Q: The target is an archaeal ribosomal protein eL8/eL30/eS12/Gadd45 domain-containing protein: MIDVNKALKDVSKKGTILIGEKQTKAAIKNGSAKLVVMAQNCPSAKPIATLSKEQKVPVYTYPYTGVELGYTCGKNFSVSCLAVLEEGESTILQLVKKRK

The starting binder is a nanobody, numbered sequentially along its chain: QVQLQESGGGLVQAGGSLRLSCAASGRLSDLDNVGWYRQAPGKEREFVATINGKLDTYYADSVKGRFTISRDNAKNTVYLQMNSLKPEDTAVYYCAALDFLFFNPRPFGELWDYWGQGTQVTVSS

Predicted complex (target, then binder):
Amino acid sequence: MIDVNKALKDVSKKGTILIGEKQTKAAIKNGSAKLVVMAQNCPSAKPIATLSKEQKVPVYTYPYTGVELGYTCGKNFSVSCLAVLEEGESTILQLVKKRK
Amino acid sequence: QVQLQESGGGLVQAGGSLRLSCAASGRLSDLDNVGWYRQAPGKEREFVATINGKLDTYYADSVKGRFTISRDNAKNTVYLQMNSLKPEDTAVYYCAALDFLFFNPRPFGELWDYWGQGTQVTVSS
Repeated sequence: MIDVNKALKDVSKKGTILIGEKQTKAAIKNGSAKLVVMAQNCPSAKPIATLSKEQKVPVYTYPYTGVELGYTCGKNFSVSCLAVLEEGESTILQLVKKRK
Repeated sequence: QVQLQESGGGLVQAGGSLRLSCAASGRLSDLDNVGWYRQAPGKEREFVATINGKLDTYYADSVKGRFTISRDNAKNTVYLQMNSLKPEDTAVYYCAALDFLFFNPRPFGELWDYWGQGTQVTVSS
């Protein structure tokens, strides 16, 4: 199992992420999102998960709050959800890799 | 497309055990999440347990420590071992599968793609 906190920190610094409900939904709709990450307490969790499923974008539910997700991503504000567009050198996409 | 068929239900005395099986018609290894839900008469369908392709498991609080979910991709089957059964465990048990990775999918039960027809479990006192 990968170190999720390290992977989130790495993708925030050296990858490309979009933060927040509006930007996350847009990235899902336009096909640029490779992964959606949602905090446990994300208020928009159901509509984002529904859209992600329709567009076949994998979802990882972070097991802590948006305050903790924000801290892990190196932000001084709460992050309820984010989209990963490019992982850079982060291993974050291994969270959703199937075992084929 | 995946079809799911439950088996192993039945009548059992309180304190007893049952093992439910869920056979998949498609490749189980292609499904990221397989789980069990149950529905008692007059109640909403409720989450029981789920297992993902990385073998992480999640359980409802009401069954934790008594029920164990497992998957055998070689046999294309998911199991629910139910021990220390109580009358309140009486329900129709449904197998469900989701070809979409959620690490903790219990809040999204209505998003599951495939459902079995159910198997009855009756626990008598």

A: All structures and binding outcomes here are computed predictions, not measurements.

Q: What does Leu111→Gln + Asp113→Leu do in the binder's CDR3?

A: Predicted binding is weaker, so the starting design remains the reference. There, Leu111 rests against target Ala49 and hydrogen-bonds through its backbone to target Lys53, which also forms a salt bridge with Asp113. The variant cannot be placed reliably, and losing either the hydrophobic contact or the charge pair could be responsible.

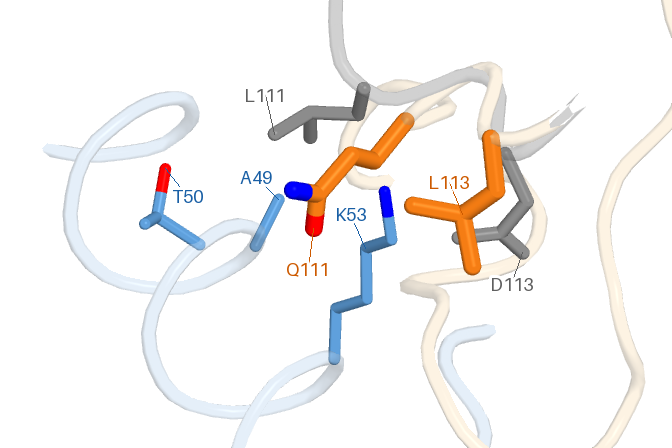
Leu111→Gln + Asp113→Leu is overlaid on the reference pose, with old side chains gray, new ones orange, and target Ala49, Thr50 and Lys53 blue. Throughout, dashed lines are the polar contacts of just the one model drawn; the text follows the consensus of the predictions, so the two can differ.

Q: What about Phe100→Asp, in the same loop?

A: It is predicted to be tolerated, with no gain, and is not kept. The phenyl ring lies against target Ser52, Lys53, Lys56, Val57 and Val59, whereas aspartate touches only Lys53. The binder also shifts, and its Phe108 and Glu110 lose contact with target Lys46. The contacts do not explain why these losses cost so little.

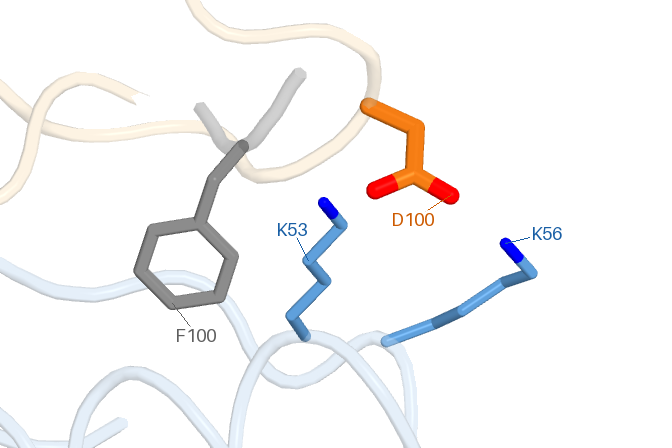
Phe100→Asp is shown beside target Lys53 and Lys56, with the old binder overlaid on the new pose.

Q: And Gly53→Tyr + Phe100→Trp?

A: Predicted affinity is about the same, and the reference stands. In CDR2, Tyr53 reaches target Arg99, where glycine has no lasting contact. Trp100 covers much the same patch as phenylalanine, trading target Lys56 for Ala49 and adding a hydrogen bond to the target's Val57 backbone. These additions bring no net benefit.

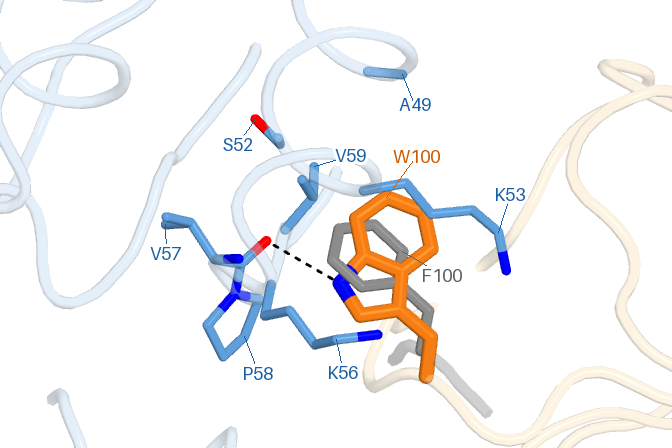
Phe100→Trp is shown among target Ala49, Ser52, Lys53, Val57 and Val59.

Q: How does Gly53→Trp + Lys54→Asp fare?

A: The pair is expected to enhance affinity and becomes the reference. Trp53 adds packing against target Val96 and Lys98. Lys54 hydrogen-bonds to the backbone of target Gln94, while Asp54 instead lies against target Arg99 and forms a salt bridge. An acid plausibly suits this basic stretch, and the broad indole can cover nonpolar surface, though this variant cannot separate their contributions.

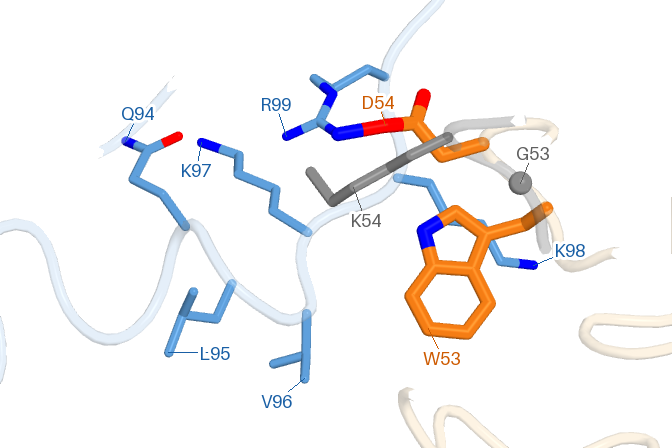
Gly53→Trp + Lys54→Asp is shown along target Gln94 through Arg99.

Q: What happens with Asp56→Trp + Leu98→Glu?

A: Predicted affinity is much lower, and both changes are dropped. In the reference, Asp56 has no stable target contact, and binder Leu98 leans on target Lys53. Glutamate might seem a natural partner for lysine, but no dependable pose emerges. Leucine may be needed against the lysine's hydrocarbon stem, or the added tryptophan may disturb CDR2.

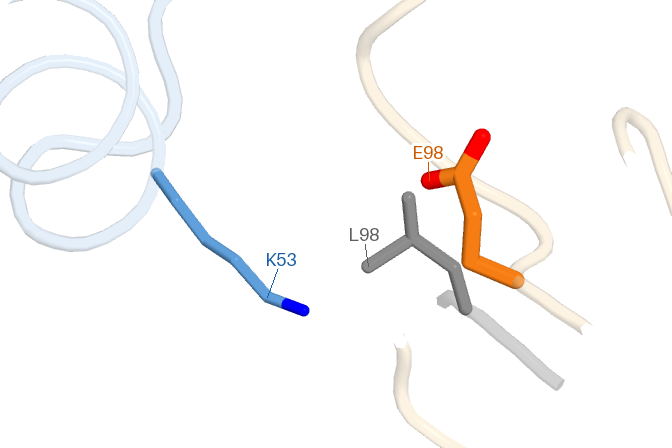
Leu98→Glu is shown next to target Lys53.

Q: What comes of Trp53→Tyr + Phe108→Met?

A: This is computed to be strongly unfavorable, so the reference holds. Trp53 contacts target Val96 and Lys98, while Phe108 in CDR3 sits against target Met38, Ala45 and Lys46. The variant's placement is uncertain, but shrinking both side chains may loosen two separate patches at once.

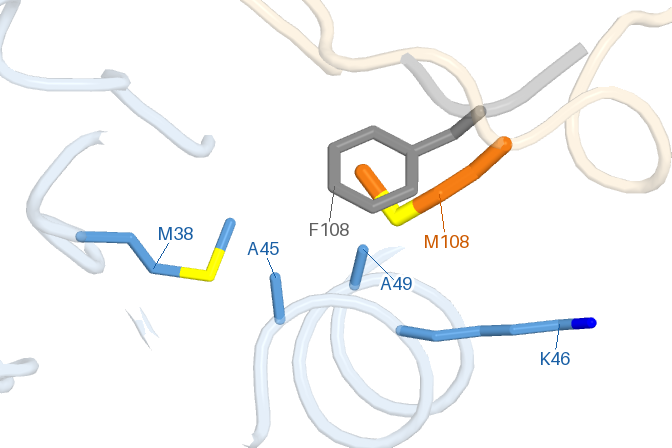
Phe108→Met is shown with target Met38, Ala45, Lys46 and Ala49.

Q: And Trp53→Met + Phe108→Tyr, at the same positions?

A: The pair is expected to reduce affinity and is not kept. Met53 loses the tryptophan's contacts, and neighboring Asp54 stops packing against target Arg99. Tyr108 retains target Ala45 and Lys46 but loses Met38. A flexible chain may substitute poorly for the indole, and a hydroxyl may be unwelcome near the target's methionine.

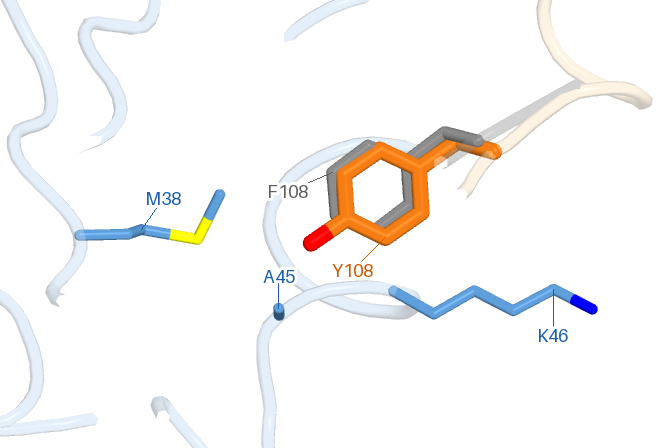
Phe108→Tyr is shown against target Met38, Ala45 and Lys46.

Q: What is the effect of Phe100→Val + Leu111→Trp?

A: Predicted binding is far weaker, leaving the reference unchanged. Phe100 spans the target patch from Ser52 to Val59, and Leu111 meets helical target residues Ala49 and Thr50. The variant has no trustworthy pose. Since position 100 tolerates aspartate in the starting design, crowding by Trp111 is the likelier cause, though it is not isolated here.

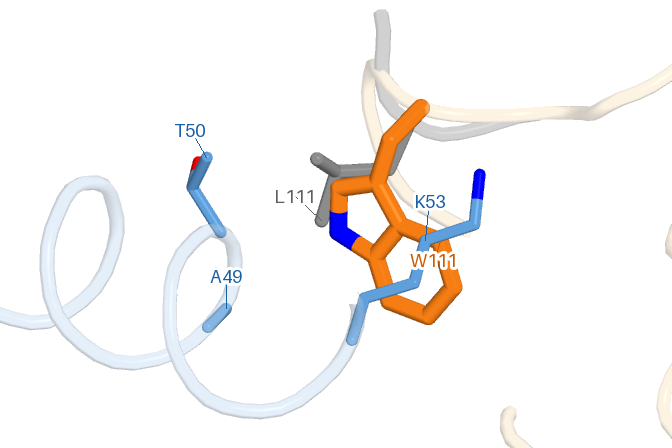
Leu111→Trp is overlaid on the reference pose near target Ala49, Thr50 and Lys53.

Q: How about Leu101→Val + Phe103→Tyr?

A: Predicted affinity is much higher, making this the new reference. Val101 keeps leucine's contact with target Pro58 and its backbone hydrogen bond with target Val59, but touches target Val96 in place of Lys98. Tyr103, like phenylalanine, lies against target Tyr60 and pairs with the backbone of target Val59 and Thr61.

Nearby, Phe102 gains target Met38, and Asn104 gains packing and a backbone hydrogen bond with target Thr61. Valine favors an extended backbone, so the pair may seat CDR3 better along the target's strand, but neither change can take sole credit.

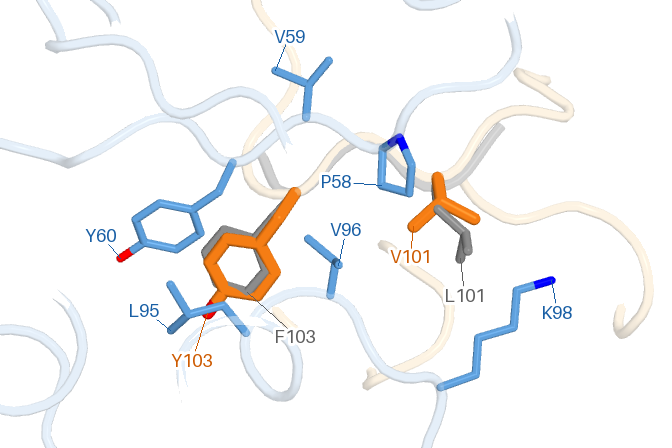
Leu101→Val + Phe103→Tyr is shown with target Pro58, Val59, Tyr60, Val96 and Lys98.

Q: What does Asn104→Gln + Glu110→Ser do?

A: It is predicted to be severely damaging and is set aside. In the reference, Asn104 contacts target Thr61, and Glu110 forms a salt bridge with target Lys46. The variant's contacts cannot be read reliably, but serine removes the charge, and the longer glutamine may fit poorly beside the strand.

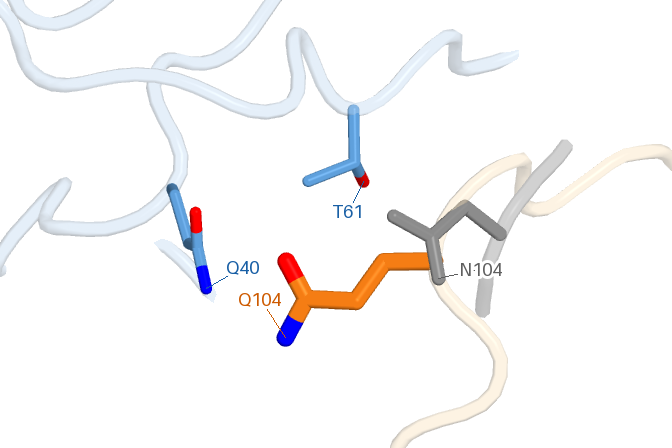
Asn104→Gln is shown near target Gln40 and Thr61.

Q: And Leu111→Tyr alone?

A: Predicted binding is much weaker, so leucine stays. It fits against target Ala49 and Thr50, with its backbone bonded to target Lys53, whereas the tyrosine variant finds no convincing pose. Together with the Trp111 variant, this suggests little room for an aromatic ring against that helix.

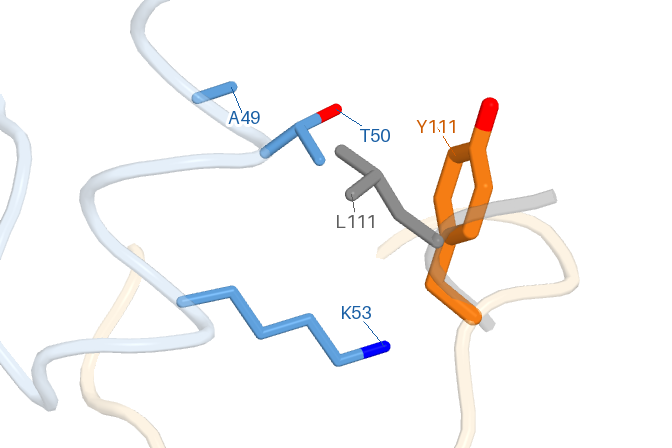
Leu111→Tyr is shown beside target Ala49, Thr50 and Lys53.

Q: What about Trp53→Asp?

A: The change is computed to be highly unfavorable and is not kept. Trp53 covers target Val96 in this reference, while aspartate finds no steady partner despite the basic residues nearby. A new hydrogen bond from Asn104 to the target's Thr61 backbone does not compensate. Binder position 53 seems to need nonpolar bulk more than complementary charge.

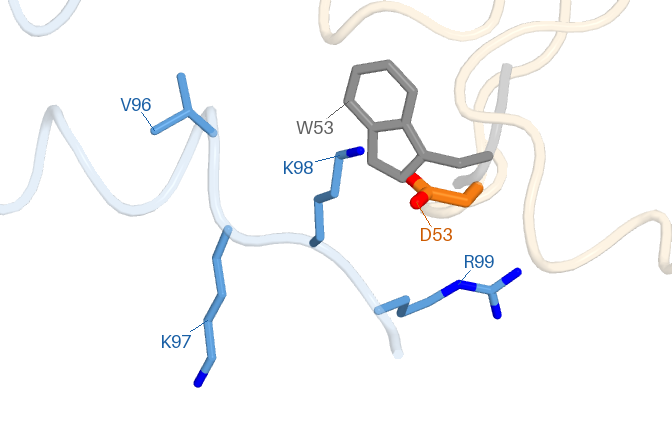
Trp53→Asp is shown alongside target Val96 through Arg99.

Q: How does Phe102→Trp compare?

A: It is predicted to be advantageous and joins the reference. Tryptophan keeps the packing against target Ala49 and Val59, gives up Met38, and hydrogen-bonds to target Thr61. Asn104 gains a bond to that threonine's backbone, while Phe100 loses target Lys56 and Phe108 loses target Ala49. The indole NH offers a donor that phenylalanine lacks, which may outweigh the lost packing.

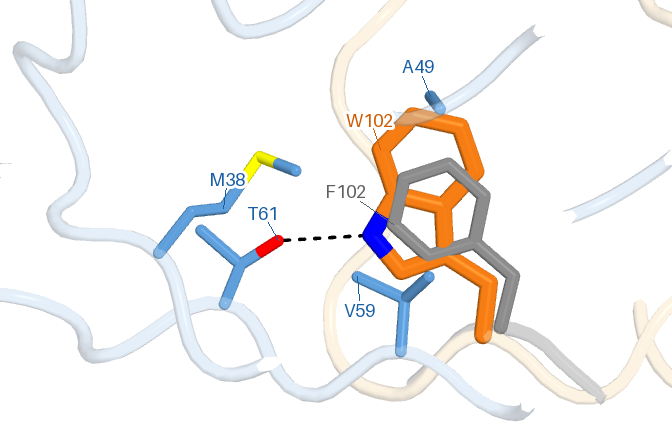
Phe102→Trp is shown among target Met38, Ala49, Val59 and Thr61.

Q: What follows from Val101→Leu + Asn104→Gly?

A: Predicted affinity is lower, and the reference stays. Leu101 retains target Pro58 and the backbone bond to target Val59 but loses Val96. Gly104 only grazes target Thr61, without asparagine's hydrogen bonds. Trp102 exchanges its Thr61 hydrogen bond for packing on target Met38 and Thr61, and binder Arg106 loses target Gln40 and Thr61. Although Tyr103 gains a backbone bond to that threonine, the surrounding polar network appears to suffer overall.

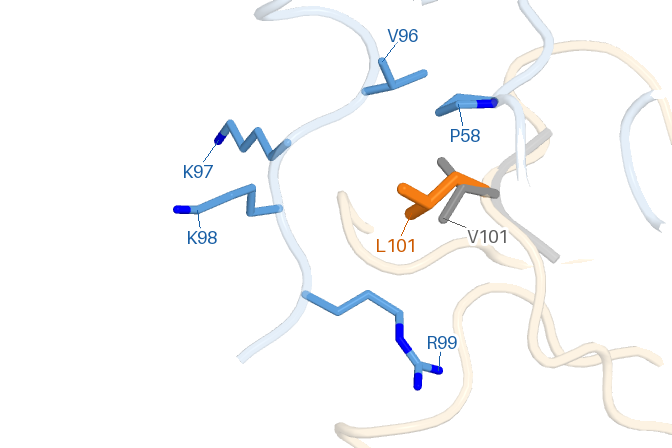
Val101→Leu is shown with target Pro58 and Val96 through Arg99.

Q: And Trp53→Tyr by itself?

A: It is expected to reduce affinity, so tryptophan is retained. Tyrosine still touches target Lys98 but misses Val96. The larger ring's reach to that valine probably matters, which also fits the methionine and aspartate variants.

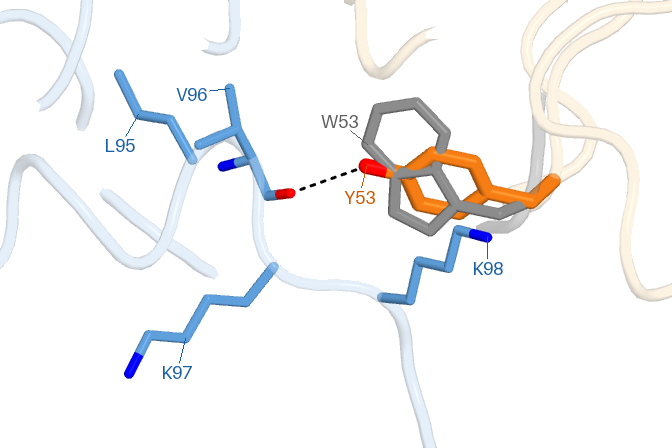
Trp53→Tyr is shown beside target Leu95 through Lys98.

Q: What happens with Val101→Pro + Asn104→Gly?

A: Predicted binding is far weaker, and neither change is kept. Pro101 holds target Pro58 and a backbone bond with target Val59 but loses Val96. Gly104 again only brushes target Thr61, Trp102 loses its hydrogen bond, and Arg106 loses its contacts, despite added packing by Phe100 and Trp102. Because the leucine variant shares Gly104, the steeper drop points to proline, whose constrained backbone and missing NH may suit strand pairing poorly.

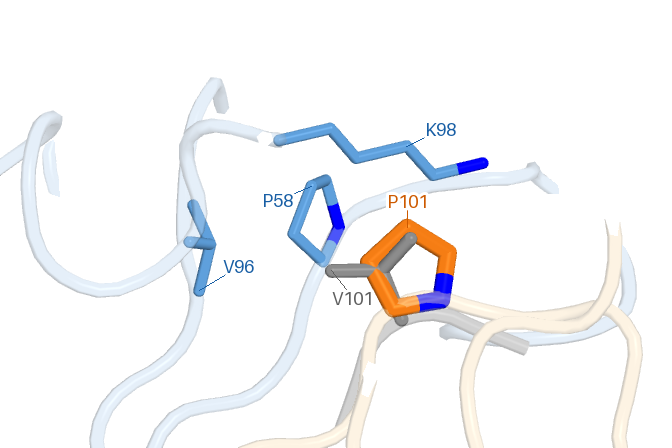
Val101→Pro is shown near target Pro58, Val96 and Lys98.

Q: Which design is best overall?

A: The one carrying Gly53→Trp + Lys54→Asp + Leu101→Val + Phe102→Trp + Phe103→Tyr, with much stronger predicted binding than the start: QVQLQESGGGLVQAGGSLRLSCAASGRLSDLDNVGWYRQAPGKEREFVATINWDLDTYYADSVKGRFTISRDNAKNTVYLQMNSLKPEDTAVYYCAALDFVWYNPRPFGELWDYWGQGTQVTVSS

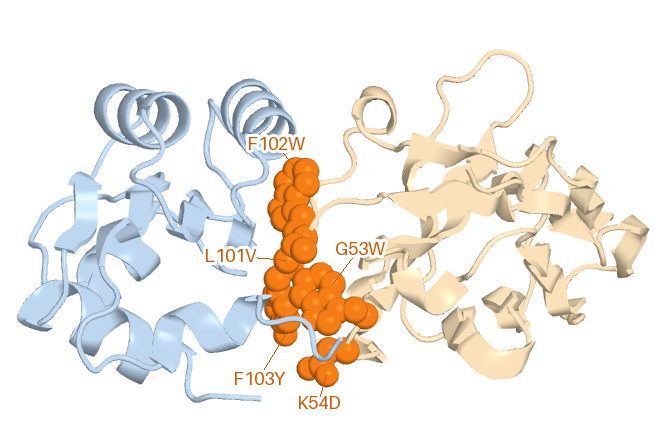
The final complex shows the target in pale blue and the binder in pale orange, with side chains that differ from the start as orange spheres.

Q: What does this target want from a binder?

A: The predictions favor a CDR3 that pairs with the target strand from Val59 to Thr61, using compact Val101, aromatic Trp102 and Tyr103, and hydrogen-bonding Asn104. They also favor a large indole at binder position 53 over target Val96, with hydrophobic Leu111 and Phe108 against the target's helix. Acidic Asp32, Asp54, Glu110 and Asp113 meet target Lys98, Arg99, Lys46 and Lys53, respectively, though none is tested alone. Binder position 100 appears more permissive.

The predictions argue against aromatic rings at 111, smaller or charged side chains at 53, and proline at 101. Paired changes also suggest caution in replacing the binder's Leu98 or Asn104, or removing its salt bridges.